User: The target is putative ripening-related protein 6, a eukaryotic protein, or possibly one domain of it: MTVNGFQRGESGGGPSECDGRYHDDRLMLAALSTGWYAGGSRCLRMIRVTSTQTGRSVLAQVVDEWDSRRGCRDNIVDTSTAVWAALGLDTNVGEVPVSWSDA

The starting design is this 77-residue minibinder: NFARRVTAVVRRMSDEEIERLSERLRPRLQAVVARLGPLEPFRASTEARMLEDALHTIYLVRKARRAARGEPPRRRQ

Co-folded model of the target and the binder:
Amino acid sequence: MTVNGFQRGESGGGPSECDGRYHDDRLMLAALSTGWYAGGSRCLRMIRVTSTQTGRSVLAQVVDEWDSRRGCRDNIVDTSTAVWAALGLDTNVGEVPVSWSDA
Amino acid sequence: NFARRVTAVVRRMSDEEIERLSERLRPRLQAVVARLGPLEPFRASTEARMLEDALHTIYLVRKARRAARGEPPRRRQ
């Protein structure tokens, strides 16, 4: 799991793929790698993200695609700071292992 | 079913009306999720499932309209 900024001018770049909007980073938000995004079949669907380190889990809404084409990673859940905070994780770590499932 | 009925209604709405509806529904889903707690089953909430289905249906209708206009898919870079 990596951290993403979903607001205008943040690390996420342009508006979210699912709805063409920027989102408040205080919301429980996720972007999924292309294969997991599944052509938008998960757009605005809820997923459950679980820290494999602590066993804590939270719900997050899928709003965006992490484009894994052209040799990018195919196993990324990229989430808002709210998701990190709710899991009790420090964003300065950069990347942490998680599991996820459809909610 | 509910999703089919929502699709029929949303297909009659303008893009602007759909956007306003989405803006009303998104915070409601987030509020329901916040009330469920981290271990509560999401699928046990009828309200949560209905809000999720409505928002996903809106996505599908908007995607179909973009395709009908010949617009390329939007991509996060």

Where does it sit?

Reply: Its second and fourth helices, and the stretch between them, cover target strand residues including Leu44, Arg45, Met46 and Leu59, along with loops around Cys18, Arg21 and Gly40. All structures and outcomes here come from computational prediction, with no experimental confirmation.

User: What does R74L do to the binder?

Reply: Arg74, in the tail loop, only grazes target Glu17, Asp19 and Gly20. Predicted affinity is about the same, so the starting design stays the parent. Leucine settles against Asp19 and Gly20, apparently to little benefit.

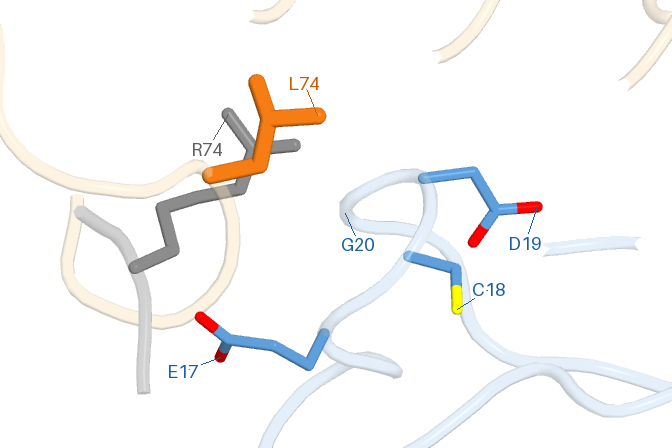
R74L near target Glu17, Asp19 and Gly20, with the old side chain gray, the new one orange and target residues blue. Throughout, dashed lines are the polar contacts of just the one model drawn; the discussion ignores those that don't recur across predictions.

User: And Y59F, in the fourth helix?

Reply: Tyr59 packs against target Cys18, Gly40 and Cys43 and hydrogen-bonds to the Gly39 backbone. The modelled interface holds level, and the edit is not kept. Phenylalanine preserves the packing without the hydrogen bond, suggesting that the ring matters more than the hydroxyl.

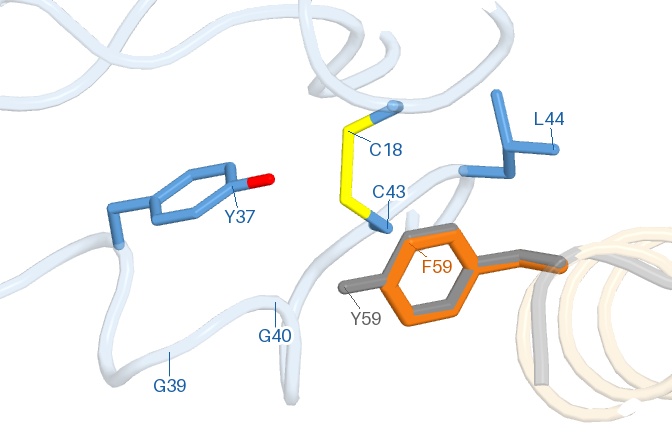
Y59F beside target Cys18, Gly39, Gly40 and Cys43.

User: What about L29K?

Reply: Leu29, in the second helix, rests on target Met46. The mutant is predicted to bind far worse and is dropped. No reliable pose emerges, but a charge is probably unwelcome against that nonpolar side chain.

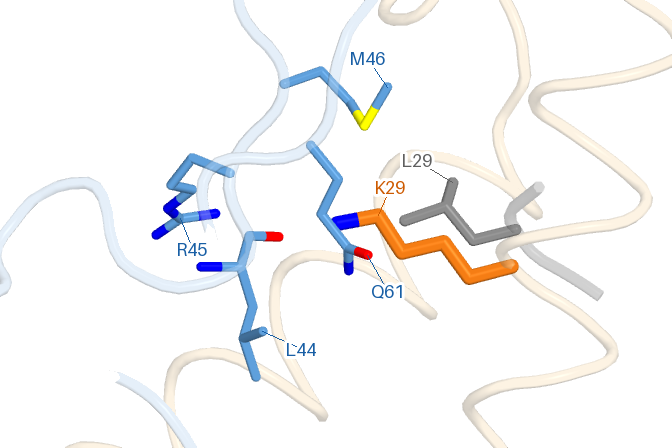
L29K near target Leu44, Met46 and Gln61.

User: E40D?

Reply: Glu40, in the third helix, hydrogen-bonds through its backbone to target Arg48. Predicted affinity hardly moves, and the parent stays. Aspartate only brushes Arg48, so that bond seems dispensable.

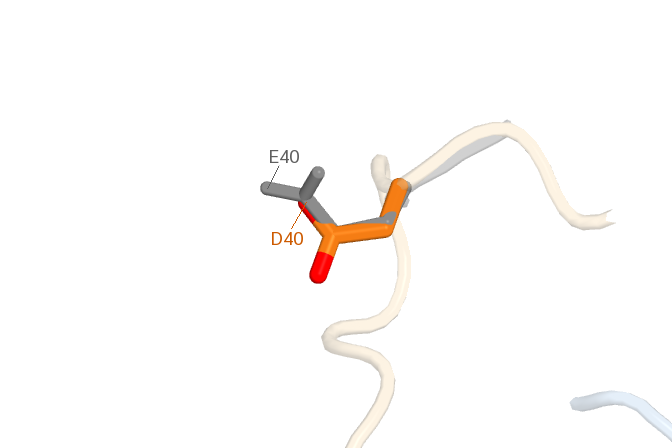
E40D, with no target residue close enough to draw.

User: How does Y59K fare?

Reply: This replaces the ring lying on target Cys18, Gly40 and Cys43. The mutant underperforms badly in silico and is discarded. Its placement is uncertain; since phenylalanine is tolerated, lysine likely fails to supply a flat, nonpolar face.

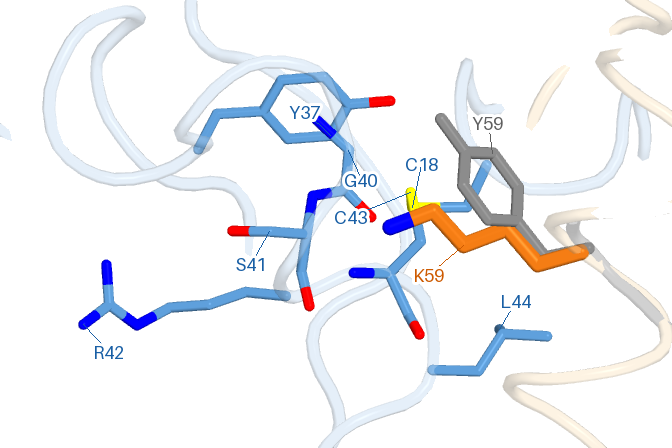
Y59K laid onto the parent's pose, near target Cys18, Gly40 and Cys43.

User: What happens with E52D?

Reply: Glu52, in the fourth helix, packs and forms a salt bridge with target Arg45, and hydrogen-bonds to the Met46 backbone. Predicted affinity is far lower, so glutamate stays. There is no dependable pose to inspect. Aspartate has the same charge but is a carbon shorter, so reach is the likely problem.

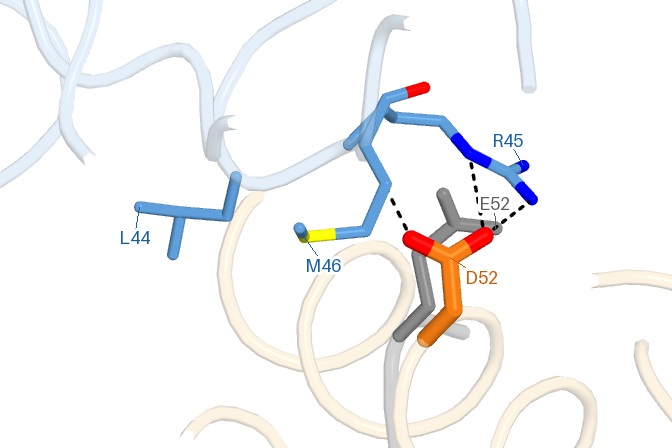
E52D beside target Leu44, Arg45 and Met46.

User: And L29F?

Reply: This again replaces the leucine on target Met46. The modelled interface improves, and this mutant becomes the parent. Phenylalanine packs on both Met46 and Gln61. Its broader nonpolar surface plausibly outweighs contacts lost elsewhere, including that of binder Val33 with target Leu59.

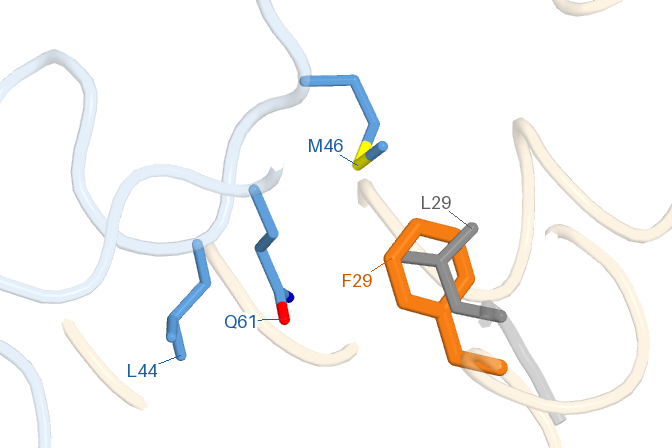
L29F beside target Leu44, Met46 and Gln61.

User: What about Q30A together with Y59F?

Reply: Gln30, in the second helix, leans on target Leu27, while Tyr59 has its earlier contacts. The pair probably underperforms in silico and is not kept. Alanine makes no lasting contact, and phenylalanine again loses the bond to target Gly39. Y59F was neutral in the earlier parent, which casts suspicion on Q30A, but that edit is not tested alone.

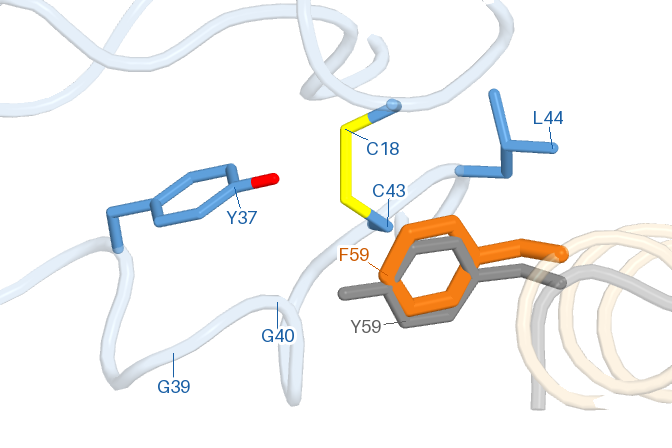
Y59F in the double mutant, near target Cys18, Gly39, Gly40 and Cys43.

User: H56Q?

Reply: His56, in the fourth helix, packs against target Ser41 and Arg45 and hydrogen-bonds to the Cys43 backbone. The modelled interface deteriorates sharply, so histidine stays. Glutamine keeps the Cys43 bond and adds one to Arg45, but no longer packs on Ser41. Hydrogen bonding alone seems unable to replace the ring's fit.

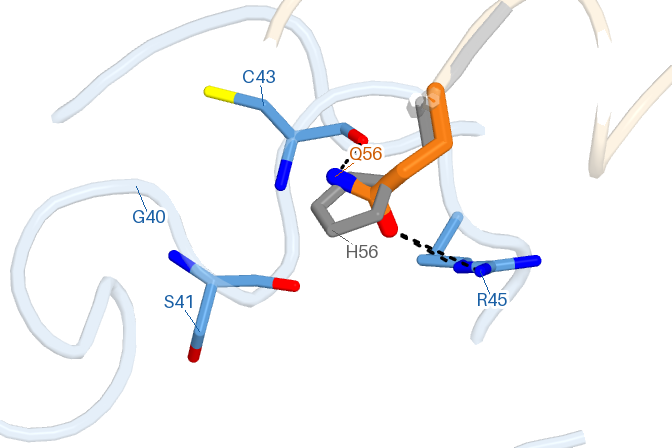
H56Q among target Ser41, Cys43 and Arg45.

User: And H56M with R75I?

Reply: His56 has those same contacts, and Arg75, in the tail, lies near the like charge of target Arg69. This mutant is predicted to bind much worse and is set aside. It gives no trustworthy pose. Losing the histidine is a plausible cause, though the two edits cannot be separated.

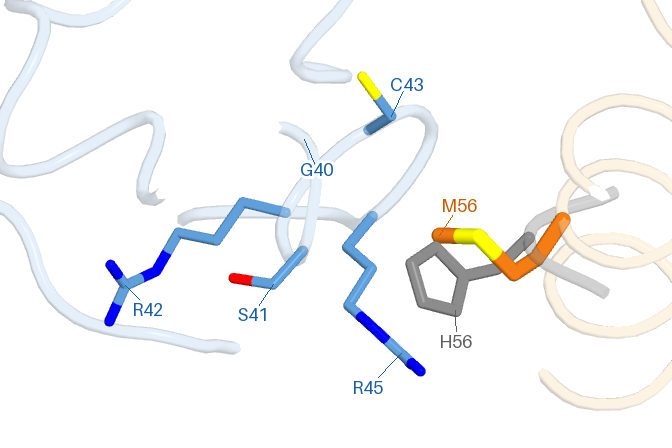
H56M near target Ser41, Cys43 and Arg45.

User: What do T57I and L60E do together?

Reply: Thr57 and Leu60, both in the fourth helix, have no stable contact with the target. Predicted affinity is higher, and both edits enter the parent. Ile57 still makes no lasting contact, Glu60 just skims target Gly40, and binder Val33 regains target Leu59. These contacts do not clearly explain the gain, and neither edit can be credited alone.

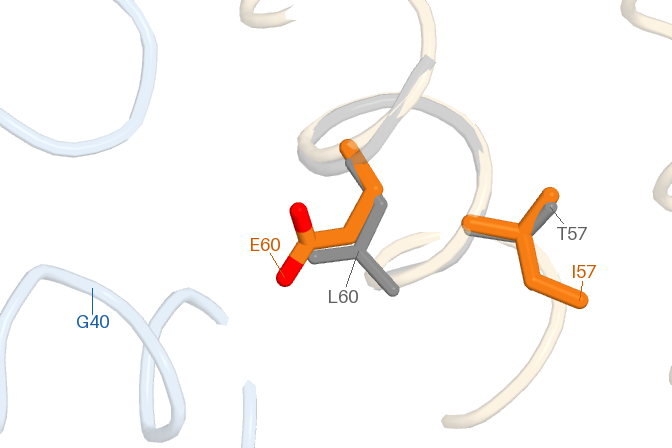
L60E and T57I, with target Gly40.

User: E23R?

Reply: Glu23, in the second helix, packs against target Arg21 and forms a salt bridge with it. The mutant underperforms in silico, and the parent is unchanged. The new arginine puts a positive charge beside Arg21, so repulsion is the likely cost.

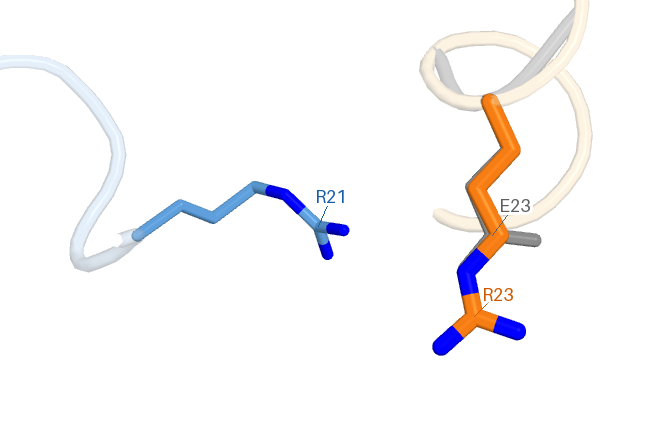
E23R beside target Arg21.

User: How about P38G?

Reply: Pro38, in the loop before the third helix, has no persistent target contact in this parent. The mutant is predicted to bind better and becomes the new parent. Glycine only grazes target Leu59, but binder Leu39 now packs on target Arg48, Leu59 and Ala103, while binder Val33 leaves Met46 and Leu59. A more flexible loop may let Leu39 settle in.

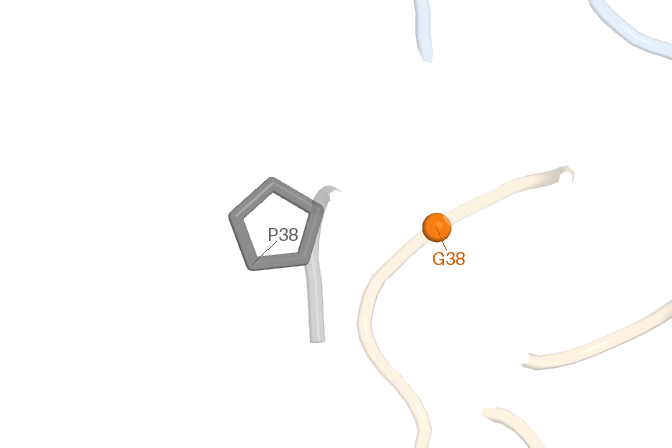
P38G, with the old binder laid onto the new pose and no target residue close enough to draw.

User: And E23I?

Reply: Glu23 still forms its salt bridge with target Arg21. Predicted affinity is essentially unchanged, and the edit is not adopted. Isoleucine hardly reaches Arg21. Taken with E23R, this suggests that avoiding a positive charge matters more than keeping the bridge.

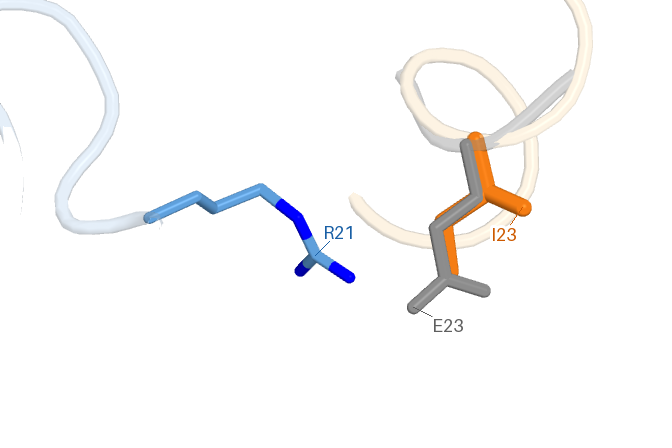
E23I near target Arg21.

User: What does H56T do?

Reply: It replaces the histidine touching target Ser41, Cys43 and Arg45. Predicted affinity is much lower, so the parent stands. Threonine packs on Leu44 and Arg45 and hydrogen-bonds to Arg45, but loses Ser41 and the Cys43 bond. Like glutamine, it seems unable to fill the space as the ring does.

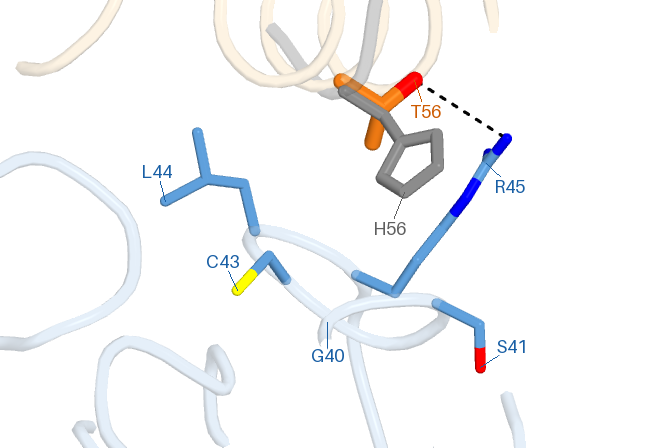
H56T among target Ser41, Cys43, Leu44 and Arg45.

User: And L55F?

Reply: Leu55, in the fourth helix, packs against target Leu44. The modelled interface deteriorates greatly, and leucine stays. Phenylalanine still touches Leu44, while binder Arg26 stops packing on target Arg21. The ring may be too bulky, though the contacts leave the cause unclear.

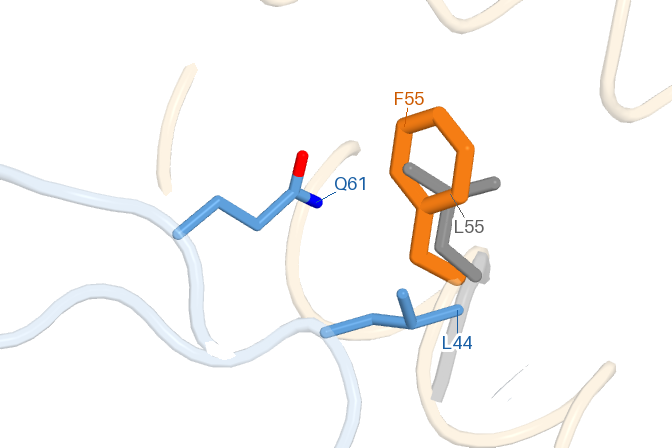
L55F near target Leu44 and Gln61.

User: Which design is best overall?

Reply: The one carrying L29F, P38G, T57I and L60E, which has a confidently modelled interface and is predicted to bind far better than the start: NFARRVTAVVRRMSDEEIERLSERLRPRFQAVVARLGGLEPFRASTEARMLEDALHIIYEVRKARRAARGEPPRRRQ

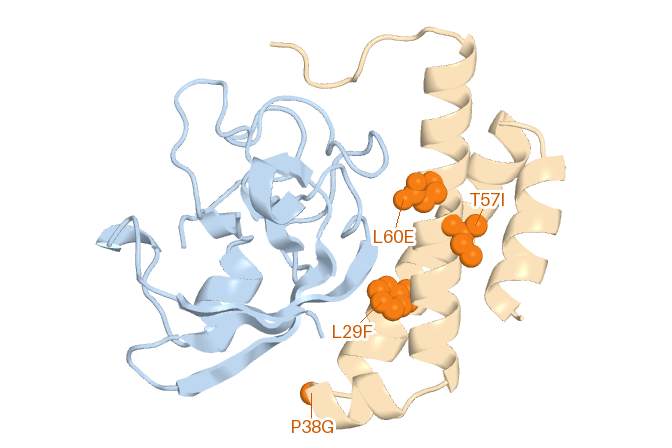
The final complex, with the target pale blue, the binder pale orange and side chains that differ from the start as orange spheres.

User: So what does this target want from a binder?

Reply: The predictions favor a closely fitted fourth helix: glutamate at 52 to reach target Arg45 and the Met46 backbone, leucine at 55 on Leu44, histidine at 56 against Ser41 and Cys43, and an aromatic ring at 59 over Cys18 and Gly40.

They also favor phenylalanine at 29 on target Met46 and Gln61, and glycine at 38, with binder Leu39 joining Phe42 on target Leu59 and Ala103. Ile57 and Glu60 are supported only as a pair, and Gln30 is probably worth keeping. Binder positions 40 and 74 tolerate the edits tried.

They disfavor lysine at 29 or 59, a shorter acid at 52, phenylalanine at 55, replacing His56, and a positive charge at 23 facing target Arg21.